The target was a protein of the ribosomal L7Ae family from Candidatus Cloacimonadota, or possibly one domain of it.

Target sequence: MNPKILTLMQFARKAGKLVSGFNACERAIDKKDIFLLILALDSSERTREKMKKMAANSGISTSVIETGSQAEISSALGLPLTGVFGIKDKNFAGKIMEYWLSDTERRRH

Starting binder, 65 residues: EEEEDFERFLRDFSEFMRDFRDEYERYRRRNGSGSDEDREFEKFMEDMRELFDEVLREYLRRRRR

Predicted starting complex, target first:
């Protein structure tokens, strides 16, 4: 997992801009508060597909990325184990997306 | 409340940025770094500062009466 993305998520949490867990993210999507969903790669396919569907139906522009593992992300944030995270701020979401896209391009060469 | 949470945020942010810079400098001493790596590091530090400034502006806006 890109350590800059993890660092930005830690900052988002400290700033009150991160929600974690399926139920909390579902509620925040319903309130149109989520600009980016981050799904751990070891989350079940069913969970990932359900979250992607909710993001697509959110009524706002909600992006989705899949990266890292549940343990890696949850441990760094000091949170109970979960594979679903939401970013409640468009500027934080934009910066995380920037680094994720840059990382993806490097993999392709 | 909000004031205590914000003061904790300021403290945590300061410590986080200091630790992050210290870690990069240790990396540089061990491995050397090119101008591209230094530029990427400074870009990330700038991004973090911009996000911090936005959180600060939001906090100050909320305190207005």
């Amino acid at each position: 997992m890109n350590p800059k993305i993890l660092t930005l998520m830690q900052f988002a949490r400290k700033a009150g801009k991160l929600v974690s867990g399926f139920n909390a993210c579902e509620r925040a999507i319903d309130k149109k508060d989520i600009f980016l969903l981050i799904l751990a790669l070891d989350s079940s396919e069913r969970t990932r597909e359900k979250m992607k569907k909710m993001a697509a139906n959110s009524g706002i522009s909600t992006s989705v990325i899949e990266t890292g593992s549940q343990a890696e992300i949850s441990s760094a944030l000091g949170l109970p184990l979960t594979g679903v995270f939401g970013i409640k701020d468009k500027n934080f979401a934009g910066k995380i997306m920037e680094y994720w896209l840059s990382d993806t391009e490097r993999r392709r060469h | 409340e909000e004031e205590e949470d914000f003061e904790r945020f300021l403290r945590d942010f300061s410590e986080f940025m200091r630790d992050f810079r210290d870690e990069y400098e240790r990396y540089r001493r061990r491995n050397g770094s090119g101008s591209d790596e230094d530029r990427e590091f400074e870009k990330f530090m700038e991004d973090m500062r911009e996000l911090f400034d936005e959180v600060l502006r939001e906090y100050l806006r909320r305190r207005r009466r």

Two binder helices lay against a target site combining nonpolar side chains (L8, F11, A15, F92) with lysines (K4, K14, K17, K95). All structures and binding outcomes here were computed, with no measurements behind them. Each step mutated the baseline, the best binder up to that point.

## Step 1

F13E/L51Q/V55F was predicted to impair binding severely, and its placement on the target was uncertain. Binder L51 had nestled among target F11, N91, F92 and K95, while F13 touched F11 and V55 touched F92. Adding polarity and bulk to this oily patch probably spoiled the fit.

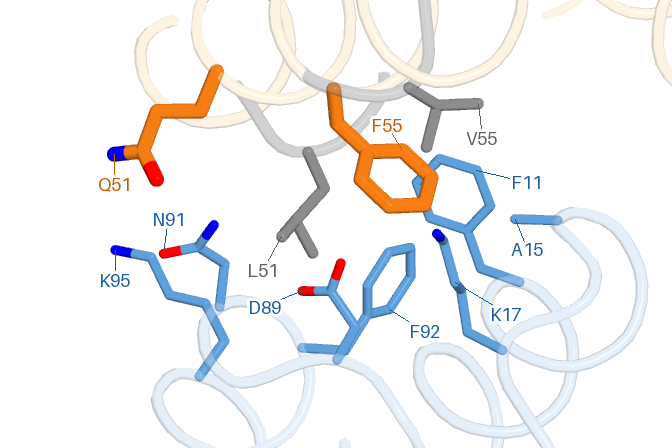
L51Q and V55F overlaid on the baseline pose near target F11 and F92, with old side chains gray, new ones orange and target residues blue. Throughout, dashed lines are the polar contacts of just the one model drawn; the text follows the consensus of the predictions, so the two can differ.

## Step 2

With F20H/D47F/E54S, predicted affinity fell and no reliable pose emerged. Binder D47 had formed a salt bridge with target K95 and a hydrogen bond with Y99, neither of which phenylalanine can supply.

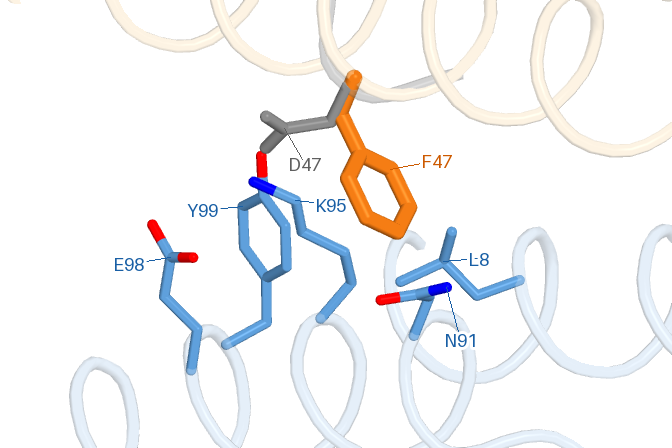
D47F overlaid on the baseline pose near target K95 and Y99.

## Step 3

F16A/S33A/R65Q was favored by the calculation and became the baseline. Only F16 had touched the target, at T7, and alanine gave up that contact. Binder V55 gained target A15, so removing the ring may have let the helices settle differently, although the two loop mutations could also have contributed.

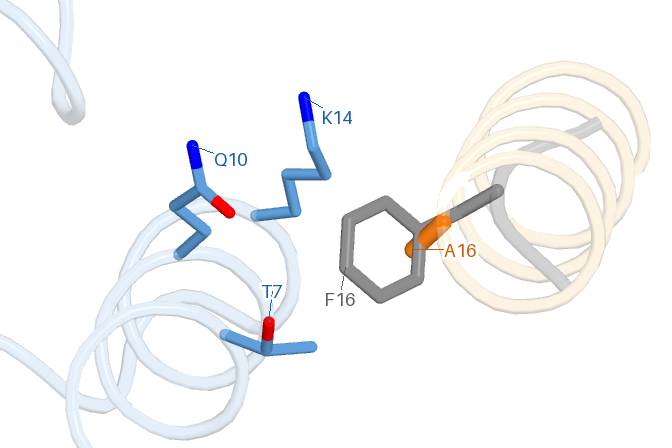
F16A beside target T7, Q10 and K14.

## Step 4

F9L/K43F/L51R was expected to be a much weaker binder and could not be placed with confidence. Arginine brought a positive charge to where L51 had packed against target F92 and K95, a likely mismatch. The binder also gave up K43, which had paired with target E98.

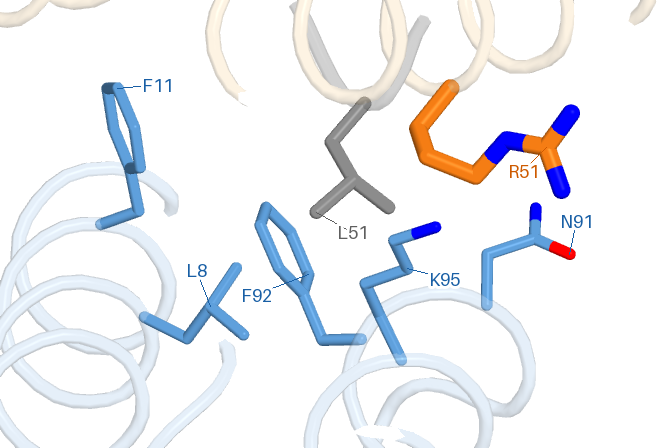
L51R among target F11, F92 and K95.

## Step 5

Predicted affinity dropped sharply with E40Q/D47W/V55W, leaving the pose unresolved. The mutations removed acids that had paired with target R106 and K95. Tryptophan may also have been too large for the spot where V55 met target A15 and F92.

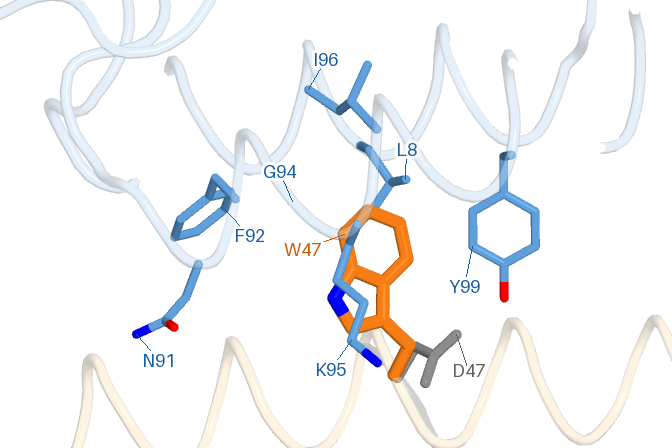
D47W overlaid on the baseline pose near target K95 and Y99.

## Step 6

F9Y/F13L/R61E was predicted to improve binding and was carried forward. Binder Y9 kept target A15 and added G16. Where F13 had touched only target F11, L13 also reached K14 and A15, suggesting that a smaller, flexible side chain fitted better. Binder A16 and F20 picked up target K14 and T7 respectively, while V55 lost A15. Position 61 stayed off the interface.

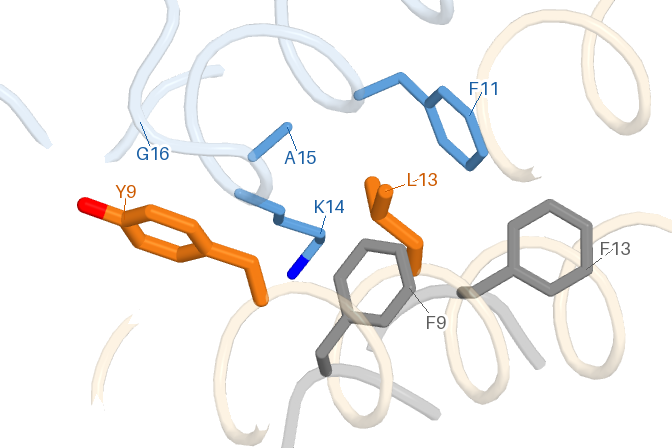
F9Y and F13L against target F11, K14, A15 and G16.

## Step 7

D12N/F20H/E58D left predicted affinity essentially unchanged, so the baseline stood. The pose shifted, and binder residue 58 traded its salt bridge with target K17 for one with K90. Binder H20 added target F11 and Y9 hydrogen-bonded to D89, but L13 lost K14 and A15. The gains and losses apparently balanced.

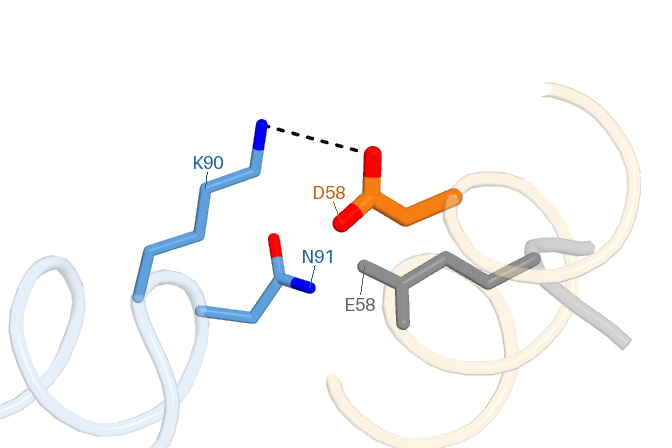
E58D near target K90 and N91, with the old binder overlaid on the new pose.

## Step 8

The calculation strongly disfavored E50D/L51H/V55F and settled on no dependable pose. A polar histidine and a bulky phenylalanine replaced the binder's aliphatic pair against target F92, probably disrupting the packing. Shortening E50 may also have strained its salt bridge with target K95.

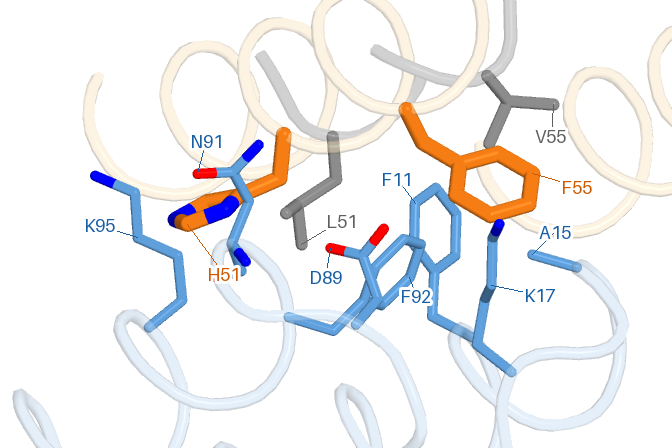
L51H and V55F overlaid on the baseline pose near target F11, N91 and F92.

## Step 9

D12S/D47E/V55L was predicted to impair binding greatly, with the binding mode in doubt. Binder D12 had only grazed target K14, and the other two mutations each added a single carbon. Reach may therefore matter as much as chemistry where D47 met target K95 and Y99, or where V55 met F92.

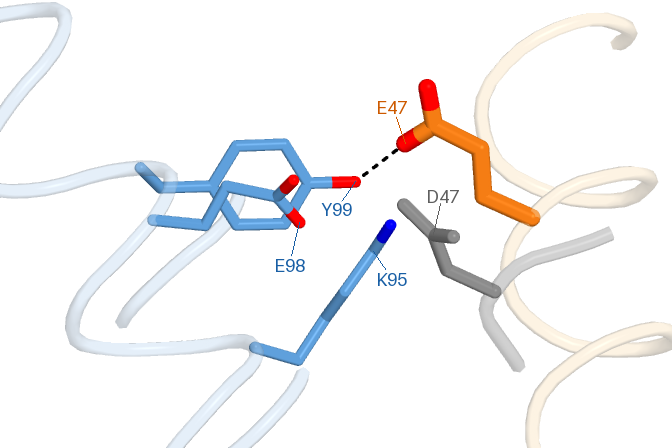
D47E beside target K95, E98 and Y99.

## Step 10

Y9I/M48Y/E58W was expected to be a far weaker binder, and its position was unclear. It removed the binder's ring from target A15 and G16 and the acid paired with K17. It also put a rigid tyrosine where flexible M48 had rested on target F11. Any of these could have been responsible.

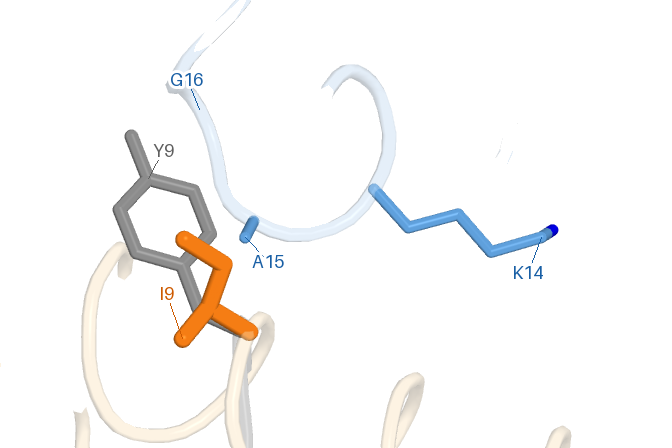
Y9I overlaid on the baseline pose near target K14, A15 and G16.

## Step 11

Predicted affinity fell with L13F/E54T/E58Q. The restored phenylalanine touched only target F11, losing K14 and A15, consistent with leucine being the better fit. Binder T54 still packed against target N91 but without the hydrogen bond, and neutral Q58 lost the K17 salt bridge. Binder L51 also slipped off target F11.

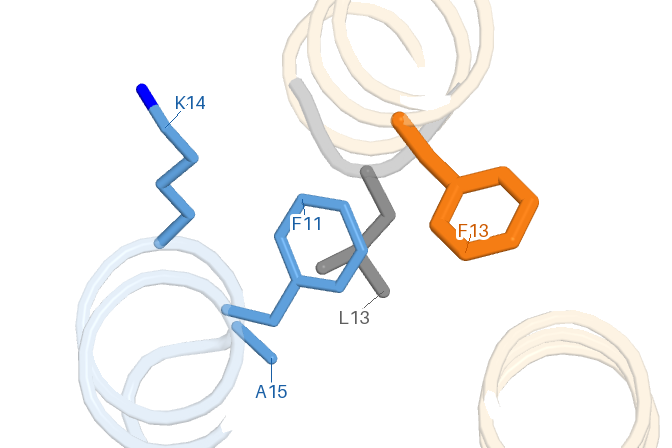
L13F beside target F11, K14 and A15.

## Step 12

F44Y/E50D/L51V was heavily disfavored by the calculation and yielded no trustworthy pose. Binder F44 had sat among target K4, T7, L8 and Y99, where an extra hydroxyl might be hard to accommodate. Valine, though nonpolar, may have been too short to span target F11 and F92 as L51 had.

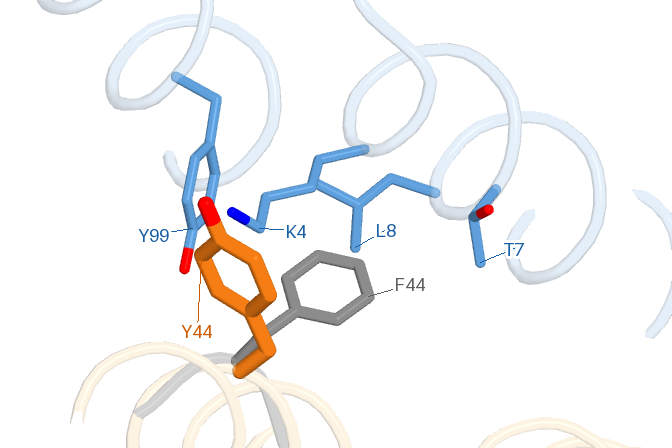
F44Y overlaid on the baseline pose near target K4, T7, L8 and Y99.

## Step 13

For E40W/F44W/L51V, predicted affinity fell steeply and the placement was ambiguous. Binder E40 had only brushed target K4, and two tryptophans may have crowded that end of the site. Because L51V recurred, the cost of the added bulk could not be isolated.

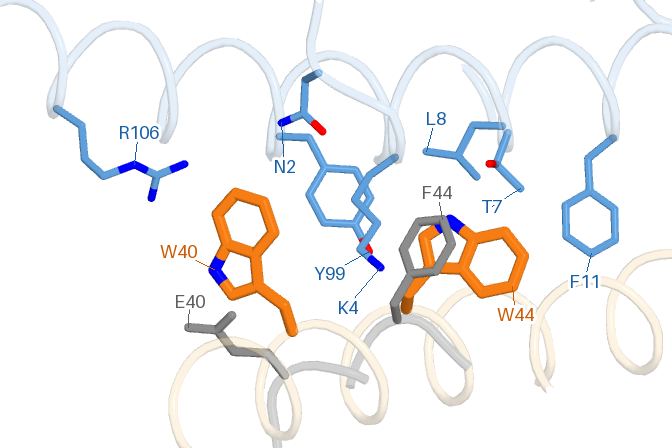
F44W and E40W near target K4, L8, Y99 and R106.

## Step 14

D47S/M48R/E50S was predicted to impair binding badly, and no clear pose was found. Both binder acids that had paired with target K95 were gone, and a charge replaced the methionine on target F11. This plausibly undermined electrostatic and nonpolar contacts together.

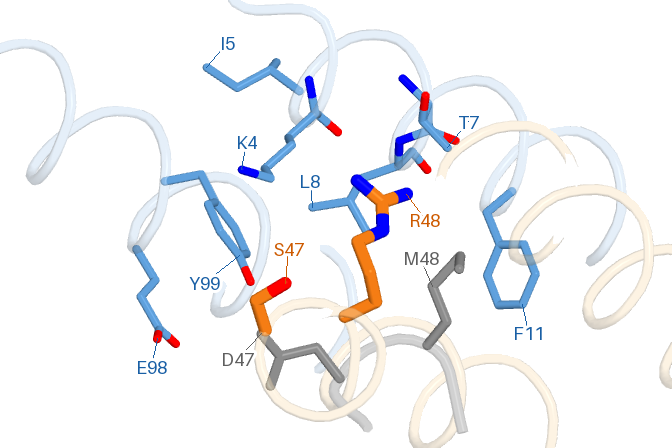
D47S and M48R overlaid on the baseline pose near target L8, F11 and Y99.

## Step 15

A16V/D47R/E54D was expected to be a markedly weaker binder, with an uncertain pose. Reversing the charge at binder position 47 likely turned attraction to target K95 into repulsion. Valine also added bulk where A16 had fitted against target F11 and K14.

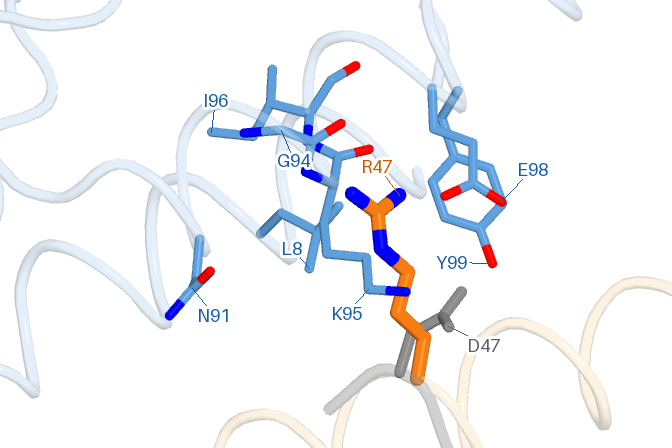
D47R overlaid on the baseline pose near target K95, E98 and Y99.

## Step 16

The calculation strongly disfavored F20N/F44Y/L51M and could not position it reliably. The binder lost its ring against target T7 and again carried a hydroxyl at position 44. Methionine kept position 51 nonpolar, but may have lacked the branched shape needed between target F11 and F92.

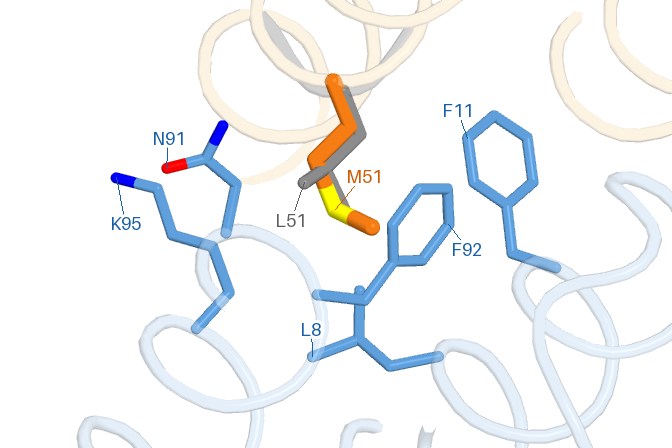
L51M overlaid on the baseline pose near target F11, F92 and K95.

## Step 17

Predicted affinity rose substantially with D19R/F44L/F52K, which became the new baseline. Binder L44 kept all of the phenylalanine's partners, target K4, T7, L8 and Y99. Binder E40 now formed a salt bridge with target K4, while E54 lost its hydrogen bond to N91. The smaller leucine may have allowed a closer approach. R19 made no lasting target contact and K52 only skimmed F11, but their share of the gain could not be separated.

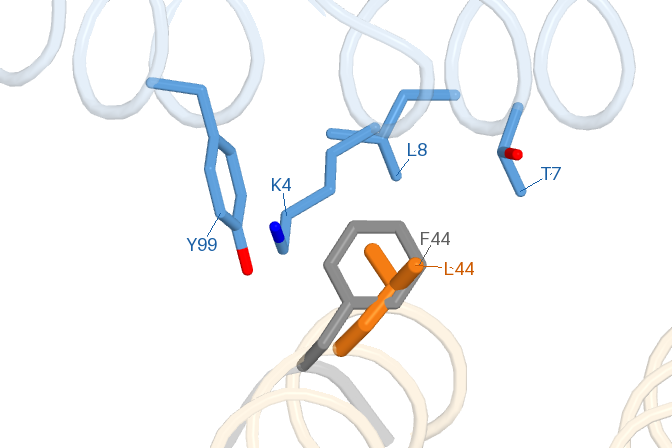
F44L among target K4, T7, L8 and Y99.

## Step 18

F6Y/Y24F/L60R was predicted to impair binding severely and was not kept. None of these positions held a steady target contact before or after, so the contacts did not explain the result. An effect on the binder's own fold was one possibility.

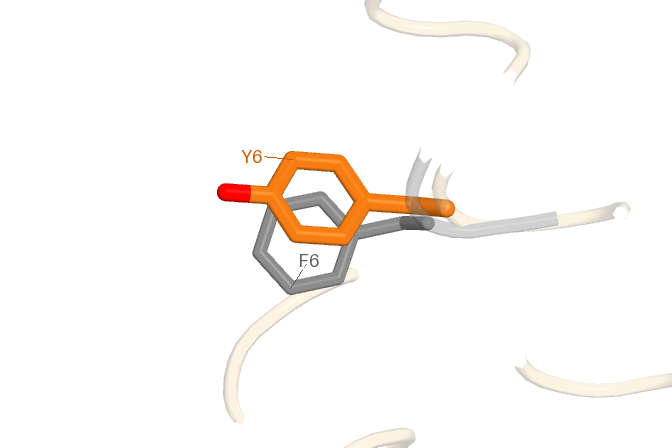
F6Y, with no target residue near enough to be drawn.

## What the predictions favored

The best design came from step 17. It carried F9Y/F13L/F16A/D19R/S33A/F44L/F52K/R61E/R65Q, had a confidently modelled interface and was expected to be a much stronger binder than the start.

Final binder: EEEEDFERYLRDLSEAMRRFRDEYERYRRRNGAGSDEDREFEKLMEDMRELKDEVLREYLERRRQ

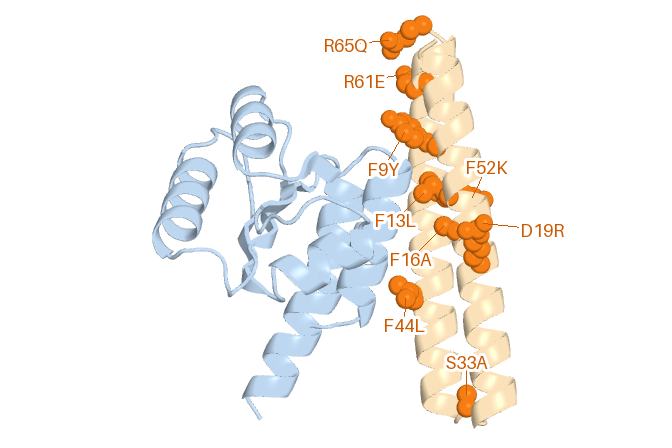
The final complex, with the target pale blue, the binder pale orange and side chains that differ from the start as orange spheres.

The predictions favored a nonpolar center of moderately sized side chains. On the binder's second helix, L44 lay against target L8 and Y99, M48 against F11, L51 between F11 and F92, and V55 against F92. On the first, L13, A16 and M17 covered target F11, flanked by the rings of Y9 at A15 and G16 and of F20 at T7.

Around that center, the calculation favored acids facing the target's lysines: E40 at K4, D47 and E50 at K95, and E58 at K17, with D47 also hydrogen-bonding to Y99.

Every variant that replaced D47 or L51, or enlarged V55, was disfavored, even when the swap was conservative. Since mutations always came in groups, these preferences remained inferences. The predictions argued for preserving those three binder residues, and against extra bulk at position 44, charge at positions 48 and 51, and removing the acids beside target K95.